The target is thiosulfate sulfurtransferase from Magnetococcales.

Target sequence: MLPASPHSPSNPDLHHLTAVEAYAVVQDEQVMFIDIRTEMEHYYVGHPIGVYNVPWQDYPDFAINPDFLSEVEELAQRNQHIVLICRSGHRSIDAGNFLIQHGFQRVSHVTEGFEGDKNEKHQRGLINGWRQRGLPWMQC

Starting antibody Fv, with the heavy chain (HC) and light chain (LC) each numbered sequentially: VH: EVQLVQSGAEVKKPGASVKVSCKASGYTFTDVIQHWVRQAPGQGLEWIGGIVPRVGHAIYRRKFQGRVTMTADTSTSTVYMELSSLRSEDTAVYYCARSILFNLAYWGQGTLVTVSS VL: DVQVTQSPSSLSASVGDRVTITCRSSQSPYFGFNPNRISWYLHKPGKAPQLLIYEATKRESGVPDRFSGSGSGTDFTLTISSLQPEDFATYYCMQNGIIPSTFGQGTKVEIK

Structure prediction before any mutation:
Amino acid sequence: MLPASPHSPSNPDLHHLTAVEAYAVVQDEQVMFIDIRTEMEHYYVGHPIGVYNVPWQDYPDFAINPDFLSEVEELAQRNQHIVLICRSGHRSIDAGNFLIQHGFQRVSHVTEGFEGDKNEKHQRGLINGWRQRGLPWMQC
Amino acid sequence: EVQLVQSGAEVKKPGASVKVSCKASGYTFTDVIQHWVRQAPGQGLEWIGGIVPRVGHAIYRRKFQGRVTMTADTSTSTVYMELSSLRSEDTAVYYCARSILFNLAYWGQGTLVTVSS
Amino acid sequence: DVQVTQSPSSLSASVGDRVTITCRSSQSPYFGFNPNRISWYLHKPGKAPQLLIYEATKRESGVPDRFSGSGSGTDFTLTISSLQPEDFATYYCMQNGIIPSTFGQGTKVEIK
Repeated sequence: MLPASPHSPSNPDLHHLTAVEAYAVVQDEQVMFIDIRTEMEHYYVGHPIGVYNVPWQDYPDFAINPDFLSEVEELAQRNQHIVLICRSGHRSIDAGNFLIQHGFQRVSHVTEGFEGDKNEKHQRGLINGWRQRGLPWMQC
Repeated sequence: EVQLVQSGAEVKKPGASVKVSCKASGYTFTDVIQHWVRQAPGQGLEWIGGIVPRVGHAIYRRKFQGRVTMTADTSTSTVYMELSSLRSEDTAVYYCARSILFNLAYWGQGTLVTVSS
Repeated sequence: DVQVTQSPSSLSASVGDRVTITCRSSQSPYFGFNPNRISWYLHKPGKAPQLLIYEATKRESGVPDRFSGSGSGTDFTLTISSLQPEDFATYYCMQNGIIPSTFGQGTKVEIK
């Protein structure tokens, strides 16, 4: 029989932020802002200004980064508020819950991601997302 | 219809604290930050800070850091600004405002706070 | 912090005049594909400020078409093409693309 809840009952819940809310939160210099997309997405698609890149998954097999936890530990303490961003808010749920399970006490993620959701024509950037909202960003 | 209704005018002595409330009604929007702006007599508009009510996170202008606290009660759709160690130059009309995509489109009616001995 | 400076601090004008107010930001409140994050407000004593222009050039709903905004980068302008009696007020620009948001010092438009 599988346990009803595999994580500790004392673990905090992952916070869900809109892009505008996340932008306000990350202006606090005590908050750690992490882009968990691949290095290629970070550089070629673009990224928020002030973000550190620690990929959750990467090519060629899109496997979970075995160094993800140690790389985040180099950037942030367990009691520090971490805000995660990915493409459209899906990878950041998995990565955020992973960090919570490993003792990080304050983890939020950007529900709409950097590029946002696809419209009916499979185009991103027309509905939502950090970039669509006009928040500060750059690319290589 | 979005409305922001603020608490009434206050008269305070130097060194006291004041807590101004701002109750929102009529609409809840994503992309919302609740702001506080003041205007002292003969002065321009001055941004004090803002709060993200979903997580209770506030950002203050450095000038006010240490004297201002912003809080939110999501169950009553009310935000609060408390300013401590009041001085005569804190006499102002205090406005709450709600941004939609960075624009302060909705404003409260203002609360006059007078600091006098 | 981003400084926002308005010019002039005050001006006198008659009904029907064309009025131009400028706003300079110490750094661009914009990066990427989206419009500049400059907004303009009208403020009369005893009233809450009223949003006129957002994203540098877009009029808020209900704002008369005599109000227009222009500019990009660090230099922005509010123009009132033909001043009306209800337009005598203090005008503020605000950048809200970079927190902390900052207002210009205001421009008082008075009857000549």

Every structure and effect described here comes from a computer prediction of the interface, and none has been measured.

## Variant 1: HC F102H

In simulations of the complex, the HC F102H variant is predicted to bind less favorably than the starting design, our first incumbent. HC Phe102, in CDR-H3, rests against target Val20, Tyr23 and Leu135, a largely hydrophobic patch. With histidine there, the binder cannot be placed reliably, so we have no new contacts to read. Histidine is smaller and more polar than phenylalanine, and probably matches this surface less well. We keep HC Phe102.

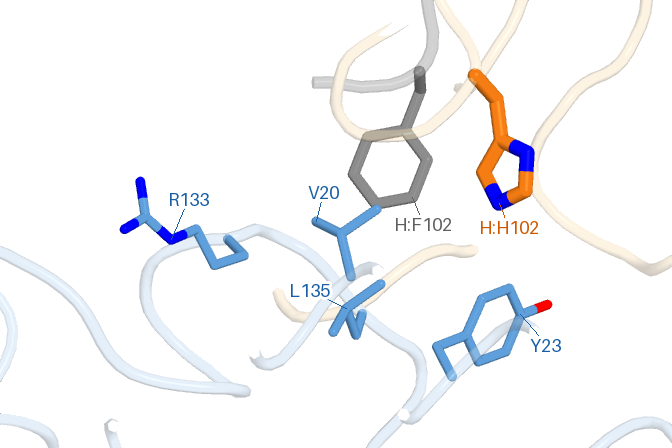
HC F102H is overlaid on the earlier pose beside target Val20, Tyr23, Arg133 and Leu135, with the old side chain gray, the new one orange and target residues blue. Throughout, dashed lines are the polar contacts of just the one model drawn; the text goes by what most predictions agree on, which may be fewer bonds.

## Variant 2: LC G32P/G97L

LC G32P/G97L is predicted to make the binder far more potent at binding the target than the incumbent. In CDR-L3, LC Leu97 keeps the backbone hydrogen bond that glycine makes to target Tyr23 and adds packing against target Pro136. In CDR-L1, LC Pro32 only grazes target Trp137, as glycine does.

Elsewhere, LC Asn34 and Arg37 gain hydrogen bonds to the backbone of target Trp137 and Gly134, respectively, and the backbone of HC Asp31 bonds to target Glu21. Some packing on target His15, Val25 and Pro136 is lost by other binder residues. Leucine may fill empty space while proline stiffens its loop, but we cannot divide the credit. Both changes are carried forward.

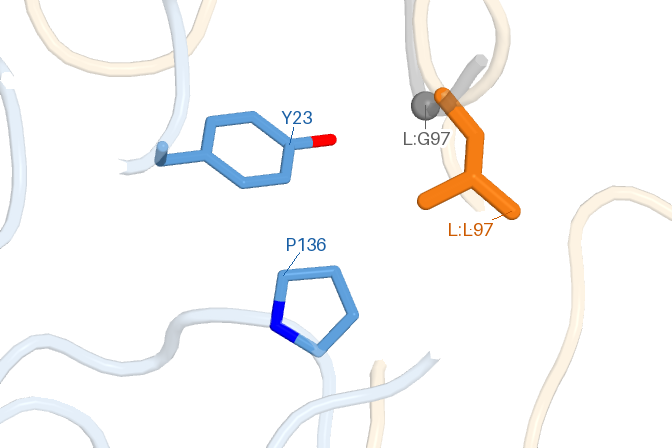
LC G97L is shown with target Tyr23 and Pro136, the old binder superimposed on the new pose.

## Variant 3: HC R54T

The HC R54T variant is predicted to bind the target worse than the incumbent. HC Arg54, in CDR-H2, lies against target Glu21, forms a salt bridge with it and hydrogen-bonds to the backbone of target His16. Threonine offers just a hydrogen bond to that glutamate. The short, neutral side chain plausibly leaves the loop less well anchored when nothing else compensates. The incumbent stays.

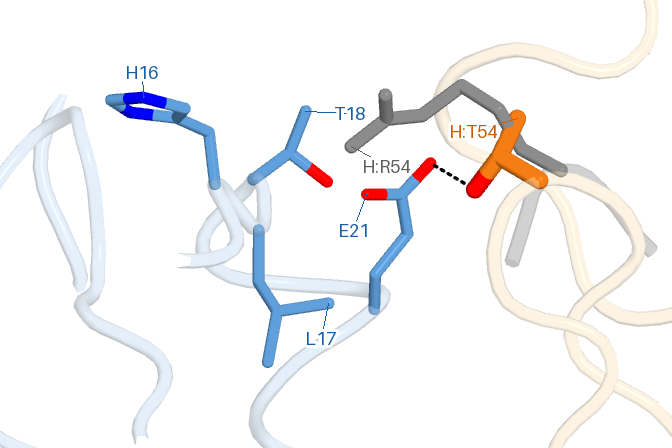
HC R54T is shown beside target His16, Leu17, Thr18 and Glu21.

## Variant 4: HC I100M/LC F33G

What HC I100M/LC F33G produces is weaker predicted binding than the incumbent's. HC residue 100, in CDR-H3, only brushes target Val20 as either isoleucine or methionine. LC Phe33, in CDR-L1, lies against target Trp137 and Gln139, whereas glycine hardly reaches the tryptophan. LC Phe31 regains contact with target Pro136.

Glycine may loosen CDR-L1, or methionine may disturb CDR-H3, and this pair does not tell us which. Neither change is kept.

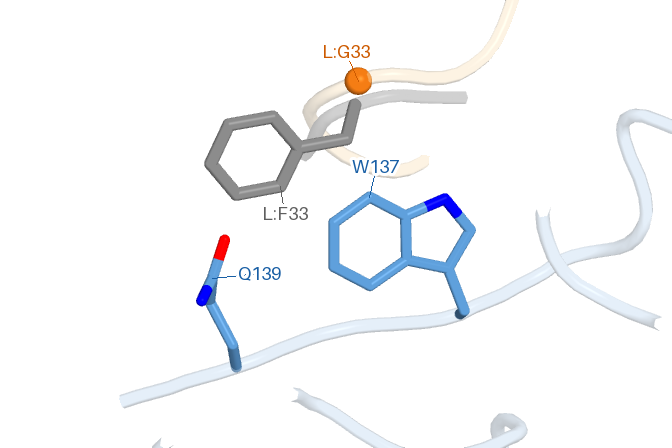
LC F33G is shown with target Trp137 and Gln139.

## Variant 5: HC R54K

When the complex is simulated, the HC R54K variant is predicted to bind less favorably than the incumbent. Lysine preserves the salt bridge to target Glu21 and the bond to the target His16 backbone, and even adds packing on target Leu17.

The losses appear nearby. HC Asp31 gives up its salt bridge to target Arg133 and its backbone bond to target Glu21, and HC Ile33 leaves target Ala24. These seem to outweigh packing recovered on target His15, Val25 and Pro136. Notice that conserving a charge need not conserve the surrounding contacts. We drop the change.

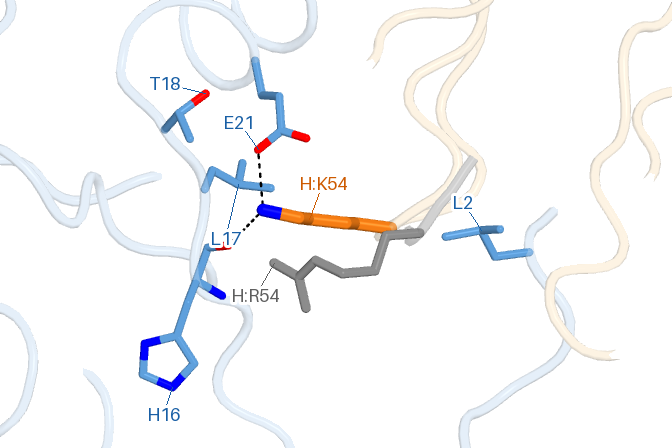
HC R54K is shown near target His16, Leu17, Thr18 and Glu21, with the old binder superimposed on the new pose.

## Variant 6: HC T30P

HC T30P is expected to leave the binder far less potent at binding the target than the incumbent. HC Thr30, in CDR-H1, only skims target Glu21, and proline makes no lasting contact. Its neighbor HC Asp31, however, loses its packing on target Thr18, its backbone bond to target Glu21 and its salt bridge to target Arg133, while LC Ile99 gains contact with target Ala24.

Proline restricts the backbone and lacks an amide hydrogen, so it probably reshapes the loop that presents the aspartate. A residue can matter while hardly meeting the target. We keep HC Thr30.

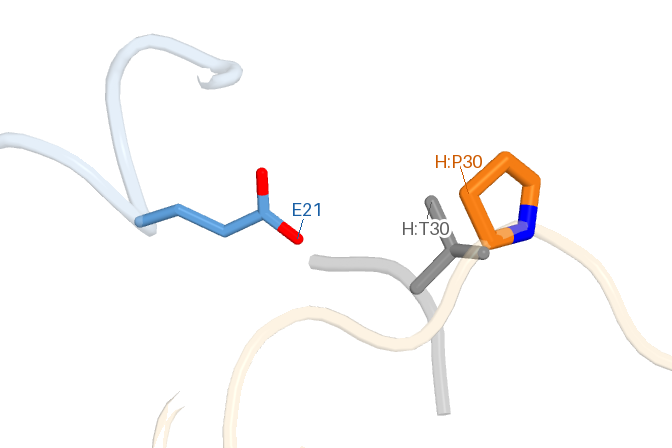
HC T30P is shown beside target Glu21.

## Variant 7: HC V55Q/F102W

The HC V55Q/F102W variant is computed to bind far worse than the incumbent. Before the changes, HC Val55 in CDR-H2 contacts target Leu17, and HC Phe102 contacts target Tyr23. Afterward, the model settles on no trustworthy arrangement. Glutamine brings a polar amide to a hydrophobic contact, and tryptophan may be too bulky for its site. Either or both could be responsible, and both are discarded.

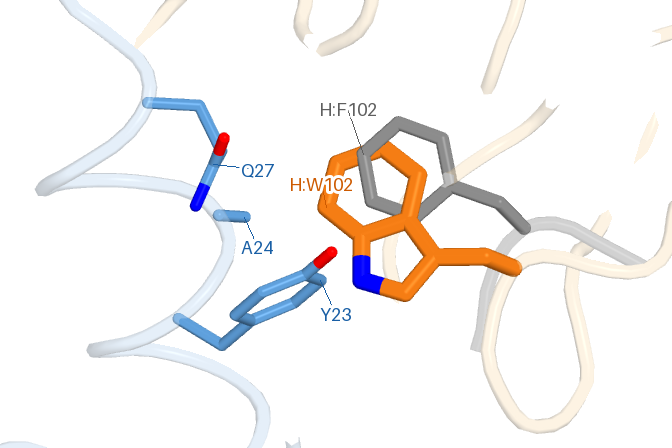
HC F102W is overlaid on the earlier pose beside target Tyr23, Ala24 and Gln27.

## Variant 8: HC R54T/V55I

What HC R54T/V55I produces is tighter predicted binding than the incumbent's. HC Thr54 again trades the arginine contacts for a hydrogen bond to target Glu21. HC Ile55, one carbon larger than valine, reaches target His15 as well as Leu17. In addition, HC Val52 meets target Val25, HC Leu101 meets target Val20, and LC Arg37 bonds to the backbone of target Arg133.

Compare variant 3, which differs only at HC position 55. Isoleucine turns that loss into a gain, probably through fuller hydrophobic packing, although we do not know whether it would help without the threonine. The pair becomes part of the incumbent.

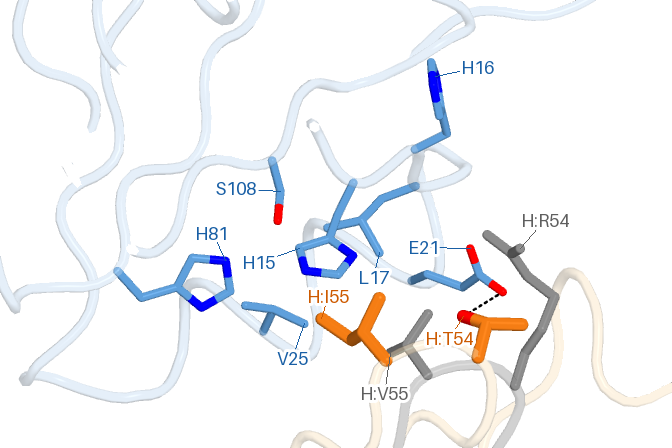
HC R54T/V55I is shown with nearby target residues, including His15, Leu17, Glu21 and Val25.

## Variant 9: HC V52M/I55L

From the simulations, the HC V52M/I55L variant is expected to bind far less favorably than the incumbent. HC Val52 sits against target Glu21 and Val25, and HC Ile55 against target His15 and Leu17. The variant yields no dependable structure of the complex.

Both replacements remain hydrophobic, but each removes a side chain that branches at its beta carbon. This suggests that CDR-H2 needs a particular shape, though neither change can be singled out. The incumbent stands.

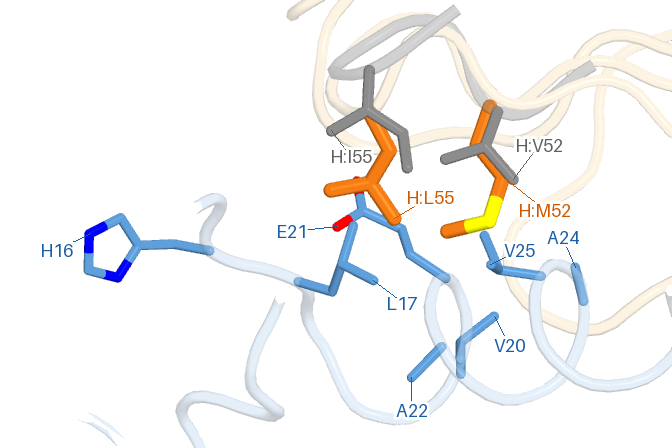
HC V52M/I55L is overlaid on the earlier pose near target Leu17, Glu21, Ala24 and Val25.

## Variant 10: HC F102Y

By prediction, HC F102Y renders the binder far less potent at binding the target than the incumbent. Tyrosine keeps the ring contacts with target Val20 and Tyr23 and adds hydrogen bonds to the backbone of target Val20 and Ala24. It loses target Leu135, and LC Arg37 loses its bond to the target Arg133 backbone.

Burying a hydroxyl means stripping away its water, and the new bonds may not repay that cost and the lost packing. Together with the histidine result, this points to a site that prefers a nonpolar ring. HC Phe102 stays.

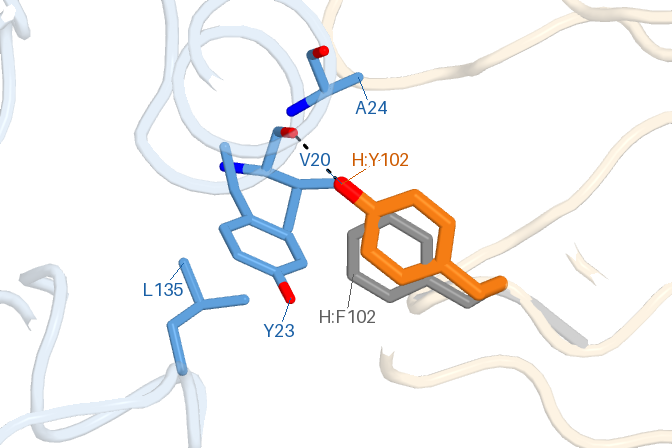
HC F102Y is shown with target Val20, Tyr23, Ala24 and Leu135.

## Variant 11: HC V52F

The HC V52F variant is expected to bind the target much worse than the incumbent. Valine fits against Glu21 and Val25 on a target helix, while the phenylalanine variant's placement is too uncertain to interpret. The likely difficulty is a lack of room, which would also fit the result with methionine in variant 9. We retain HC Val52.

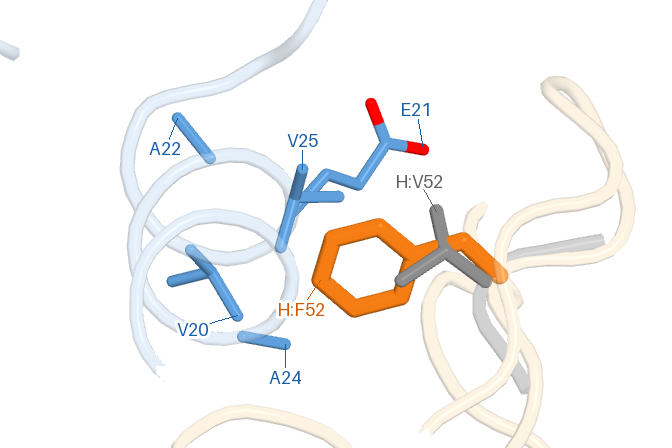
HC V52F is overlaid on the earlier pose beside target Val20, Glu21, Ala22, Ala24 and Val25.

## Variant 12: LC I99F

What LC I99F produces, as modelled, is tighter binding than the incumbent's. At this CDR-L3 position, both residues lie against target Ala24 and Gln27 and make a backbone hydrogen bond to the glutamine. The unchanged contacts do not explain the gain, although the broader ring may cover the same stretch of helix more fully. LC Phe99 is carried forward.

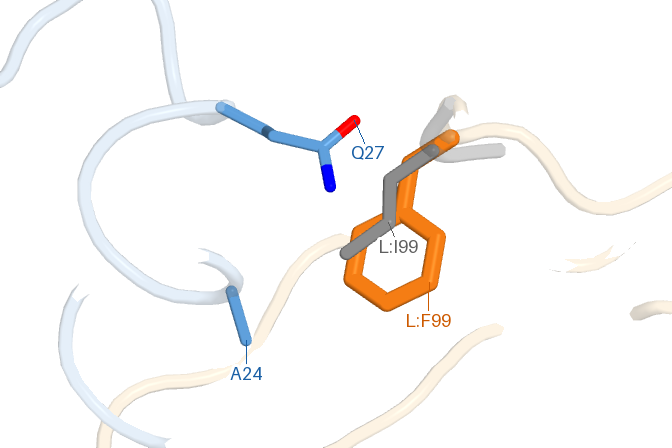
LC I99F is shown with target Ala24 and Gln27.

## Variant 13: LC N36T

In the simulated complex, the LC N36T variant is computed to bind less favorably than the incumbent. Neither asparagine nor threonine at this CDR-L1 position touches the target consistently. Yet in CDR-L3, LC Leu97 loses its packing on target Tyr23 and its backbone bond to target Gln27, and LC Phe99 loses target Ala24. The asparagine may therefore help hold the light-chain loops in place. We keep it.

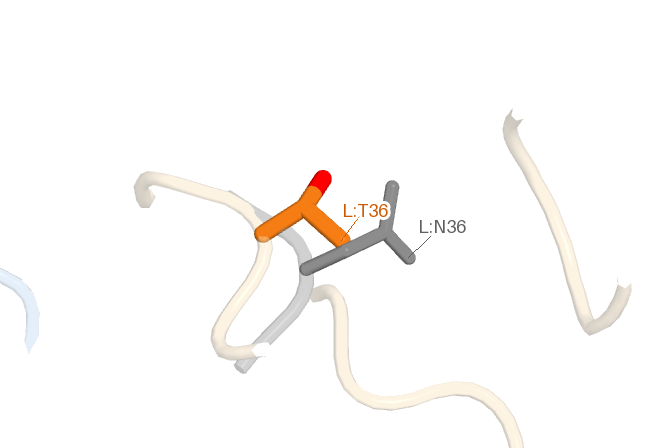
LC N36T is shown with no target residue near enough to draw.

## Variant 14: LC R37F

LC R37F is predicted to leave the binder about as potent at binding the target as the incumbent. Although LC Arg37, in CDR-L1, bonds to the target backbone in earlier models, here it only grazes target Arg133 and Gly134. Phenylalanine just brushes the glycine. Exchanging a charge for a ring with so little effect suggests that this side chain now contributes little. The change is not adopted.

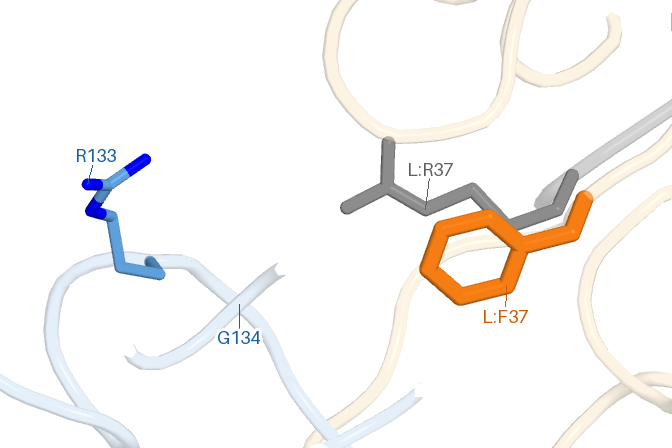
LC R37F is shown beside target Arg133 and Gly134.

## Variant 15: LC F33N/P35V

The LC F33N/P35V variant is computed to bind about as well as the incumbent. LC Phe33 rests on target Trp137, whereas asparagine merely skims target Gly134. LC residue 35, also in CDR-L1, has no persistent contact as proline or valine. Unless the changes offset each other, the ring is dispensable, so its removal alone may not explain variant 4. The incumbent is unchanged.

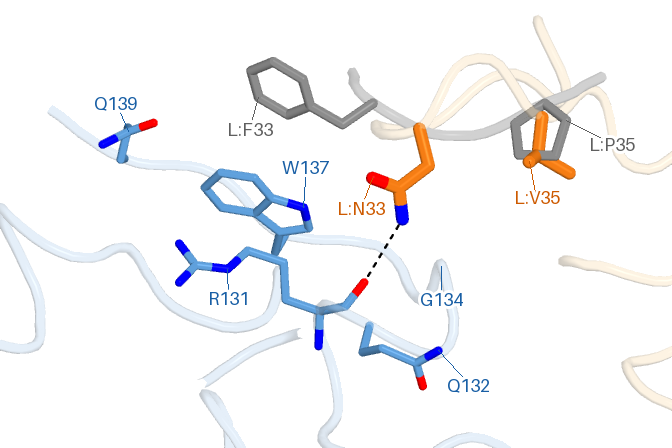
LC F33N/P35V is shown near target Gly134, Trp137 and Gln139.

## The resulting design

The best design is variant 12, which carries HC R54T/V55I and LC G32P/G97L/I99F and is predicted to bind far better than the start.

Final sequence: VH: EVQLVQSGAEVKKPGASVKVSCKASGYTFTDVIQHWVRQAPGQGLEWIGGIVPTIGHAIYRRKFQGRVTMTADTSTSTVYMELSSLRSEDTAVYYCARSILFNLAYWGQGTLVTVSS VL: DVQVTQSPSSLSASVGDRVTITCRSSQSPYFPFNPNRISWYLHKPGKAPQLLIYEATKRESGVPDRFSGSGSGTDFTLTISSLQPEDFATYYCMQNLIFPSTFGQGTKVEIK

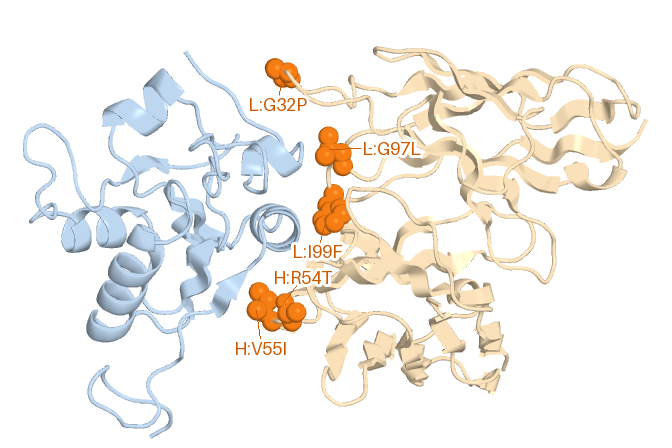
The whole final complex shows the target in pale blue and the binder in pale orange, with side chains that differ from the start as orange spheres.

The predictions favor closely fitted hydrophobic side chains around the target helix from Val20 to Gln27 and the adjacent Leu135 and Pro136. They prefer phenylalanine at HC 102 and LC 99, and leucine at LC 97, introduced together with LC Pro32. In CDR-H2, they favor a compact valine at HC 52 and isoleucine at HC 55, the latter against target His15 and Leu17.

Polar contacts complete the modelled interface. HC Asp31 pairs with target Arg133, HC His57 (never varied) bonds to target Asp28, and HC Thr54 bonds to target Glu21, though threonine comes out ahead only alongside HC Ile55. LC positions 33, 35 and 37 appear to tolerate some substitution.

The predictions disfavor polar rings at HC 102, bulk at HC 52, and changes such as HC T30P and LC N36T, which hardly touch the target but cost other residues their contacts.